Designing a minibinder against a YlbF/YmcA protein

Our target is a YlbF/YmcA protein from Oscillospiraceae, annotated as controlling the competence regulator ComK. The site is a mostly helical surface where hydrophobic and charged side chains mix.

Here is the target: MDVIKLTRELGKAIQEDDNYKLFTAAKEKADSDAGLQDLIGKFNLKRMDMSNAVSSQEPDQEKLEALDKELKELYDTVMKNPTMIEFNATKKAVDNMMNFINQILTASINGEDPFTVEEATHECSGSCGSCGGCH

And here is our 84-residue starting binder: NEEEEESSSPASRRRARRLLRIGRRALERLQNGEELDPRDIRELMAFMRERGEDTEALINPNASYAEKQALLLRAAYLLIKAIN

This is the structural model for those sequences.
């Protein structure tokens, strides 16, 4: 068996998978959503403002507190955007698929049987029962 | 509860200054595209969890740069507050 040939075939299968197709469609929708992109831009600029403020030799506590509050509000607004919600859900499905693939490969290099590896669907560090939110 | 007196003690401020250096270094590594060393940030994450923050994004390989940076920036803010 040619390991590299099989790996290229796996790559093709990933691209044909429904989870991957849904993710790429959701990503294109997010990239073309002007309202979402404006919010993300505001969040990015505010993170830059905060980075500068925490690096200051003369930290201004009131400014830091205001920036922290604004960052929390912007992050919440971005994460509640319907296009962003769809993107995150489809990304999570692809991430889960890739994590399982990596588990199988890791088991193989560690000398374990790759056919005995089971997908971890609800495991989360810190006793999170619904791992969908643990990314 | 000993944790309630930590914010004003010399030992607490020394810990916060040490952790601030760790947090700033982590921000630089992240900006340079480098992976965060879990051992280097373990105590930083503990400090944040003591204050009710969810630190899971810092150890989640699928978390975005923006999420990790935002969390480290909040850590830096909390540490600056603890020093002063």

The structures are computed, and every change in binding reflects a prediction of the interface, with nothing measured. Each variant is made from the template, meaning the best design so far. Edited residues always belong to the binder, and the partners they touch belong to the target.

We begin on the binder's fifth helix with Ala76→Gly and Lys81→Leu. Ala76 rests on target Val54, while Lys81 grazes Gln61. The variant comes out behind in the prediction. It docks differently, with Gly76 brushing Phe43 and Arg47, and Leu81 brushing Lys72. Glycine may loosen the helix and give up a useful foothold.

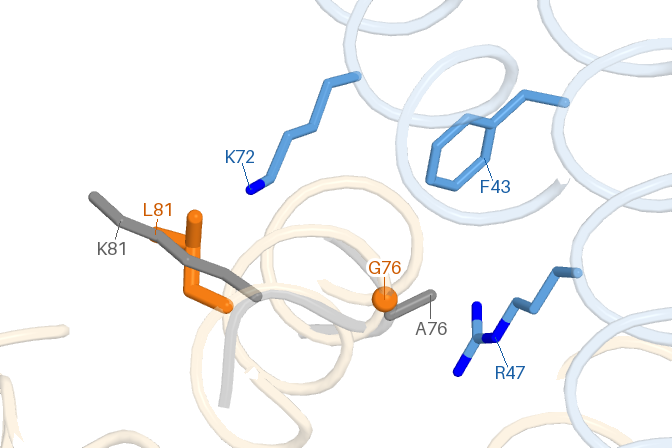
Ala76→Gly and Lys81→Leu, with the old binder overlaid on the new pose, old side chains gray, new ones orange, and target Phe43, Arg47 and Lys72 blue. Throughout, dashed lines are the polar contacts of just the one model drawn; the text follows the consensus of the predictions, so the two can differ.

Next come Glu56→His and Leu73→Ser. Glu56, on helix four, skims target Ser125, and Leu73, on helix five, nestles against Arg47, Met50 and Ser51. The pair is predicted to destabilize the complex severely. His56 has no lasting partner, Ser73 hardly reaches the surface, and the binder shifts. Serine is probably too small and polar to replace leucine.

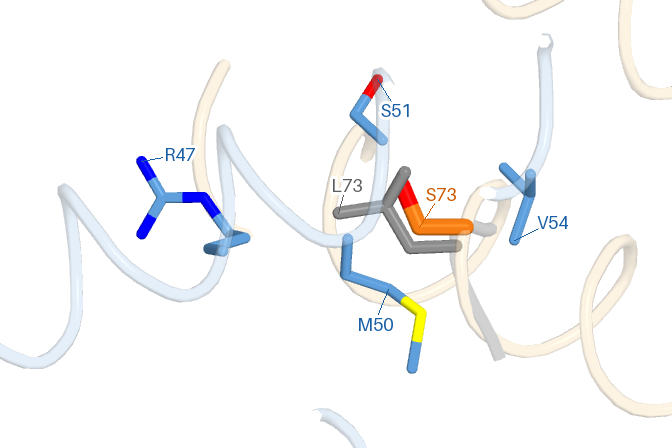
Leu73→Ser beside target Arg47, Met50, Ser51 and Val54.

Now take Gln69→Ala and Leu73→Val. Gln69, a turn away from that leucine, hydrogen-bonds to target Arg47. The prediction puts this variant far behind. Val73 keeps Met50 and Ser51, but both edited residues lose Arg47, which bonds to the backbone of binder Ala66 in a shifted pose. Shorter side chains seem to lack the reach.

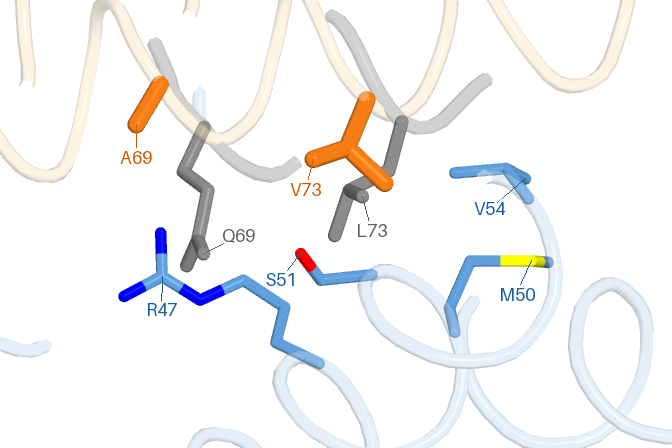
Leu73→Val and Gln69→Ala with target Arg47, Met50, Ser51 and Val54.

Glu56→Pro and Gln69→Leu revisit the faint contact with target Ser125 and the hydrogen bond to Arg47. A large destabilization is predicted. Pro56 makes no steady contact, and Leu69 lies against Arg47 as the binder shifts. The lost hydrogen bond could be responsible, as could proline straining helix four.

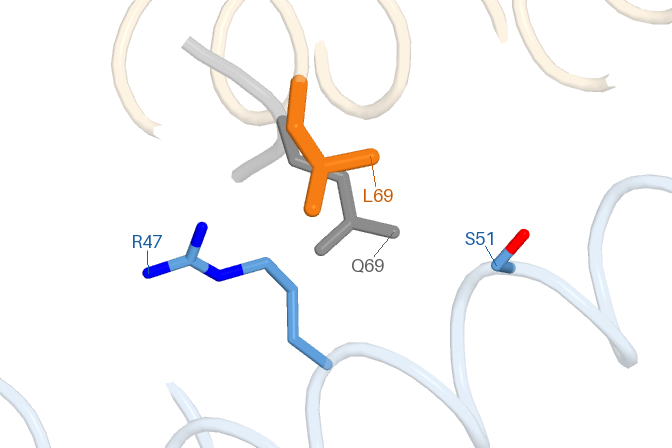
Gln69→Leu near target Arg47 and Ser51.

Consider Asn62→Gln with Leu73→Lys. Asn62, in a loop, leans on target Asp95 and bonds through its backbone to Lys91, while Leu73 occupies the patch beside Arg47. This variant falls far behind, and the prediction cannot place it reliably. Lysine's positive charge plausibly sits poorly next to that arginine.

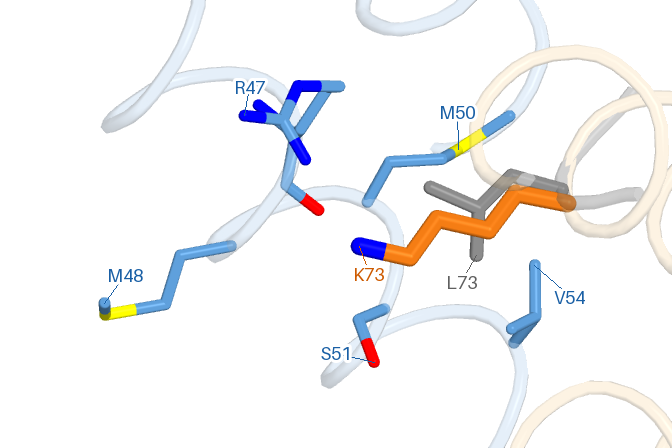
Leu73→Lys overlaid on the template's pose, with target Arg47, Met50 and Ser51.

Leu73→Phe and Ala76→Pro alter the neighboring contacts with target Met50 and Val54. Together they are predicted to destabilize the complex greatly. No dependable arrangement emerges. Proline may distort helix five, though we cannot separate its effect from phenylalanine's.

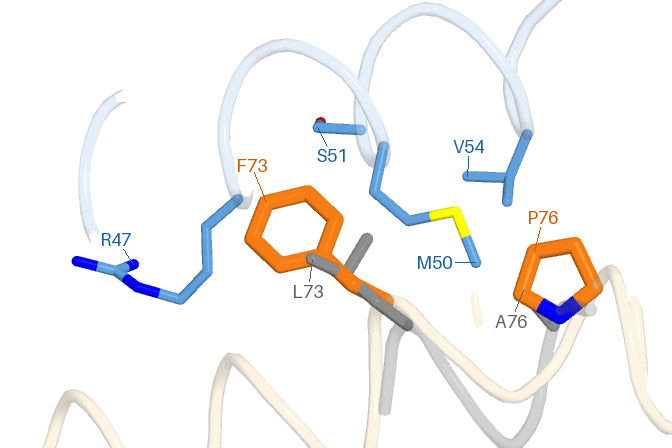
Leu73→Phe and Ala76→Pro overlaid on the template's pose, with target Arg47, Met50 and Val54.

What about Ala76→Trp and Tyr77→Arg? Ala76 meets Val54, and Tyr77 spreads across target Met50, Leu64, Glu65 and Asp68. The variant comes out far behind in the prediction, with its docking uncertain. Tryptophan may crowd Val54, and arginine is probably a poor substitute for a broad aromatic face.

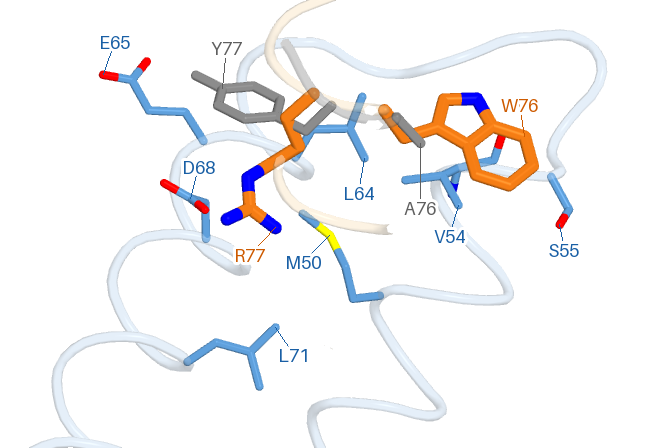
Ala76→Trp and Tyr77→Arg overlaid on the template's pose, with target Met50, Val54, Leu64 and Asp68.

We turn to Arg24→Glu and Arg74→Ile. From helix two, Arg24 hydrogen-bonds to the backbone of target Val54. On helix five, Arg74 forms a salt bridge with Asp68 and lies against Lys72 despite their like charges. The predicted complex is much less stable, and its geometry is unresolved. Losing the bridge may contribute, and glutamate cannot donate arginine's hydrogen bond.

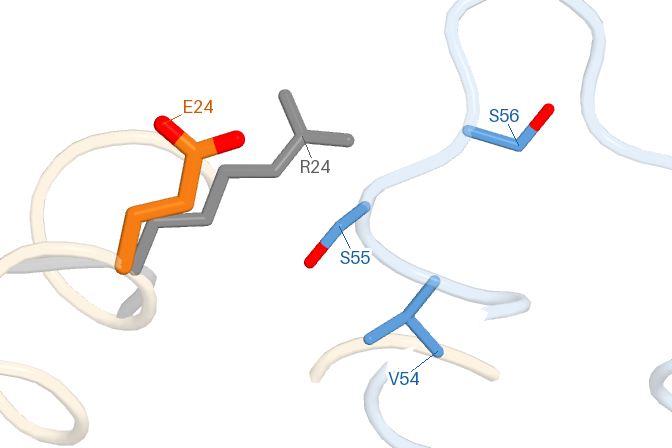
Arg24→Glu overlaid on the template's pose, with target Val54, Ser55 and Ser56.

Arg24→Met and Gln69→Glu replace the residues that hydrogen-bond to target Val54 and Arg47. This variant comes out ahead in the prediction, and both edits enter the template. Met24 settles on Val54 and Ser55, Glu69 forms a salt bridge with Arg47, and binder Gln31 gains a hydrogen bond to Ser51. Nonpolar packing and charge pairing could each be helping.

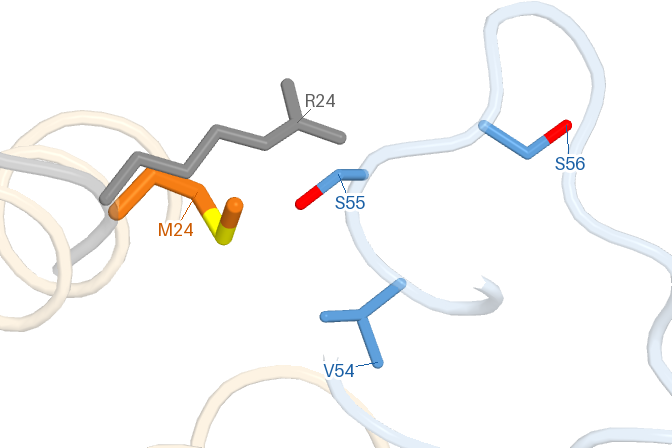
Arg24→Met beside target Val54, Ser55 and Ser56.

Glu69→Lys and Leu73→Tyr change that salt bridge and the leucine packed beside it. The prediction is a sharp destabilization, without a trustworthy pose. Lys69 would likely repel target Arg47, and tyrosine may fit the leucine's space badly.

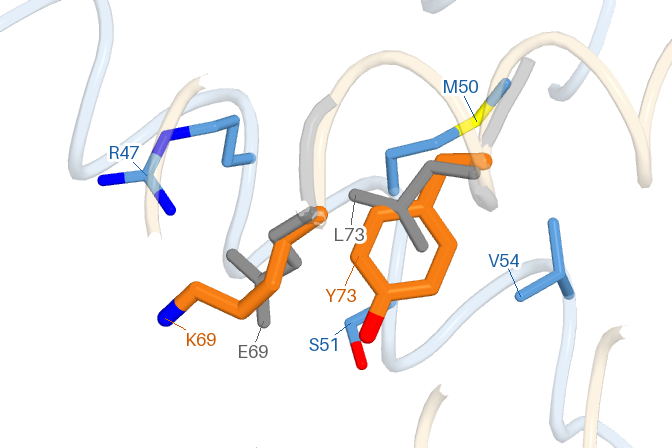
Glu69→Lys and Leu73→Tyr overlaid on the template's pose, with target Arg47, Met50 and Ser51.

In Leu27→Trp with Asn62→Leu, we edit a helix-two residue grazing target Val54 and the loop contact with Lys91 and Asp95. The variant lands far behind in the prediction. Its placement is too uncertain for contacts to explain why, although leucine seems ill suited to such charged neighbors.

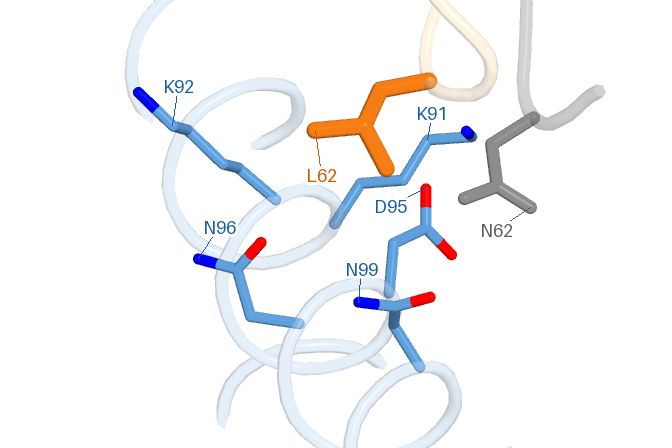
Asn62→Leu near target Lys91, Asp95 and Asn99.

Asn62→Gly and Arg74→Tyr alter that same loop contact and the bridge to target Asp68. They are predicted to destabilize the complex. Gly62 only brushes Lys91, while Tyr74 lies against Asp68 and Lys72 and hydrogen-bonds to the latter. Those contacts apparently do not repay the lost charge pair and loop packing.

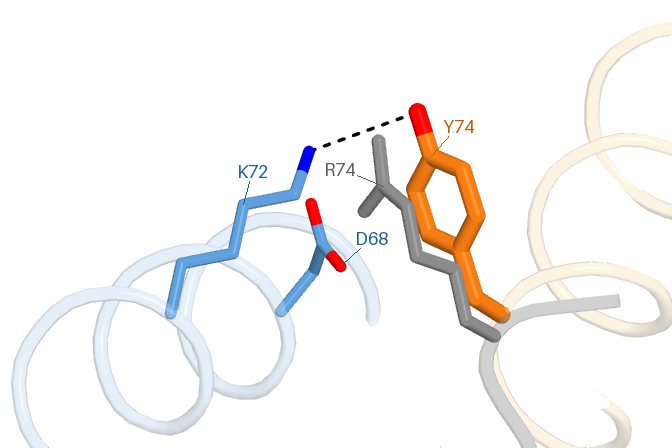
Arg74→Tyr with target Asp68 and Lys72.

Next are Met24→Gln and Asn62→Arg, where methionine covers target Val54 and Ser55 and asparagine meets Lys91 and Asp95. The prediction leaves this variant behind. Arg62 keeps the backbone bond, forms a salt bridge with Asp95, touches Met98 and hydrogen-bonds to Asn99. But Gln24 scarcely reaches Val54 and the pose shifts, so the lost packing may outweigh those gains.

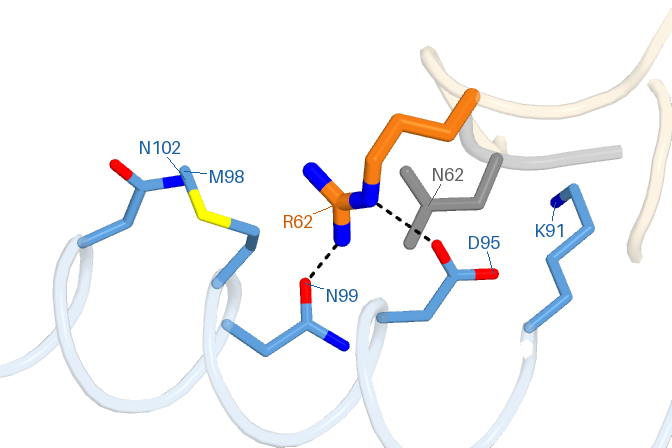
Asn62→Arg among target Lys91, Asp95, Met98 and Asn99.

Asn62→Gln and Leu73→Gln change the loop residue beside target Lys91 and Asp95 and the leucine against Arg47, Met50 and Ser51. The variant trails far behind in the prediction, with no reliable docking to inspect. A polar amide at 73 may be a poor partner for Met50.

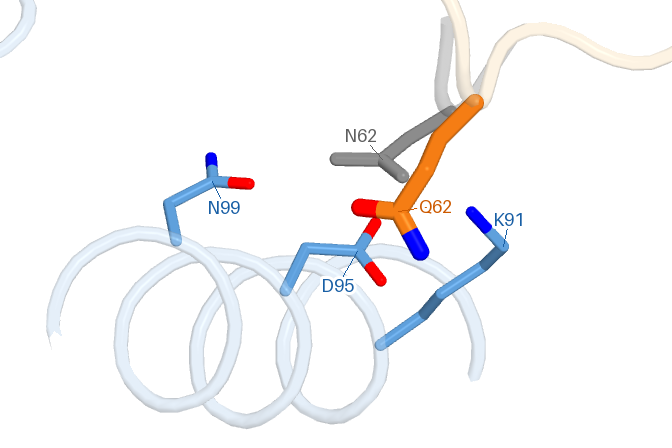
Asn62→Gln overlaid on the template's pose, with target Lys91, Asp95 and Asn99.

With Arg74→Lys and Ala76→Leu, we edit the arginine that meets target Asp68 and Lys72 and the alanine on Val54. The complex is predicted to be less stable. Lys74 retains the salt bridge but loses Lys72, and Leu76 contacts Val54 while binder Met24 lets go of it. Perhaps charge alone is insufficient at 74, or the larger leucine displaces methionine.

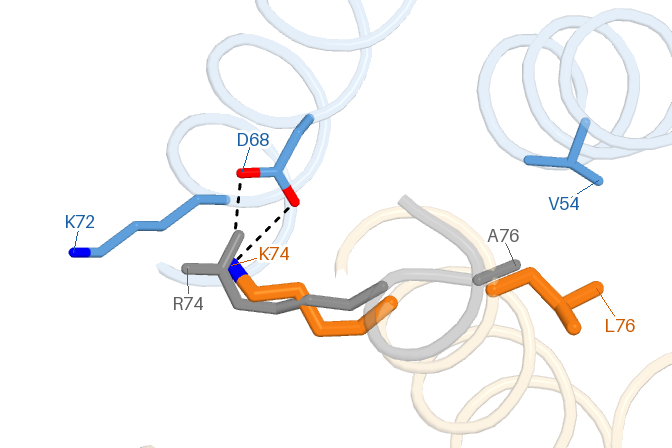
Arg74→Lys and Ala76→Leu with target Val54, Asp68 and Lys72.

Glu67→Arg and Ala70→Tyr also lie on helix five, where Glu67 skims target Tyr75 and Ala70 grazes Phe43 and Arg47. The pair is predicted to stabilize the complex, and both edits join the template. Arg67 hydrogen-bonds to Tyr75, and Tyr70 nestles among Phe43, Leu71, Lys72 and Tyr75. Binder Leu73 now reaches Leu71 too. The ring probably fills a hydrophobic space that alanine left open, though either edit could contribute.

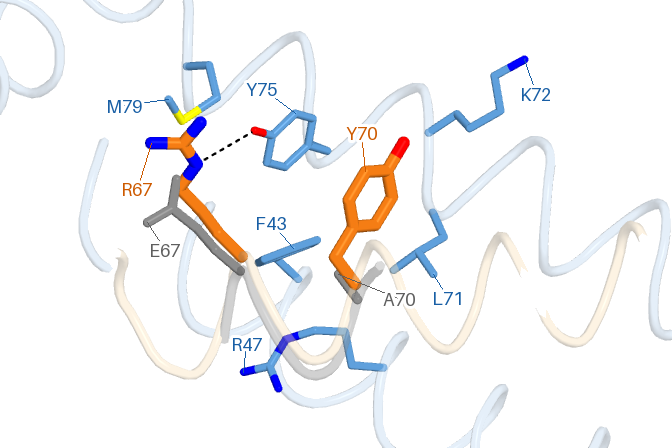
Ala70→Tyr and Glu67→Arg among target Phe43, Leu71, Lys72 and Tyr75.

Now consider Leu73→Phe and Ile80→Glu. Leu73 touches target Arg47, Met50, Ser51 and Leu71, while Ile80, further along helix five, rests on Val54, Pro59 and Leu64. This variant comes out far behind in the prediction. Phe73 keeps leucine's partners, and Glu80 loses Val54 but hydrogen-bonds to Gln61. Binder Arg74 and Tyr77 both lose some packing. The ring may nudge its neighbors aside, or a charge may be unwelcome on isoleucine's nonpolar patch.

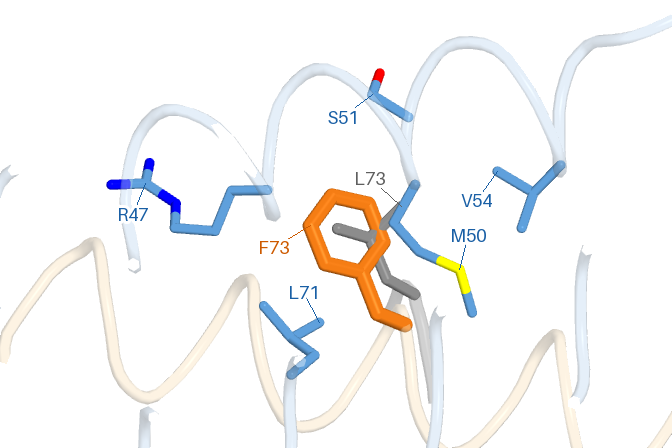
Leu73→Phe with target Arg47, Met50, Ser51, Val54 and Leu71.

The best design therefore carries Arg24→Met, Glu67→Arg, Gln69→Glu and Ala70→Tyr. It comes out far ahead of the start in the prediction, with a confidently modelled interface.

Here is its sequence: NEEEEESSSPASRRRARRLLRIGMRALERLQNGEELDPRDIRELMAFMRERGEDTEALINPNASYARKEYLLLRAAYLLIKAIN

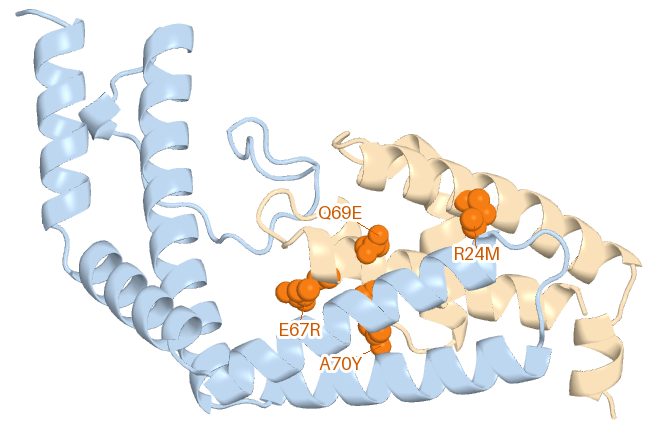
The whole final complex, with the target pale blue, the binder pale orange, and side chains that differ from the start as orange spheres.

So what does this target want? The predictions favor a helix with a largely nonpolar face: tyrosine at binder position 70 against target Phe43 and Tyr75, leucine at 73 on Met50, a small alanine at 76 on Val54, and tyrosine at 77 and isoleucine at 80 over Leu64. Around that face they favor complementary polar groups, with glutamate at 69 for Arg47, arginine at 74 for Asp68, and arginine at 67 for Tyr75. Methionine at 24 adds cover over Val54, and asparagine at 62 holds the loop beside Lys91 and Asp95.

The predictions argue against replacing Leu73, putting glycine, proline or bulk at 76, placing a positive charge at 69, or charging positions 77 and 80. Because the edits always came in pairs, each of these single-position preferences remains an inference.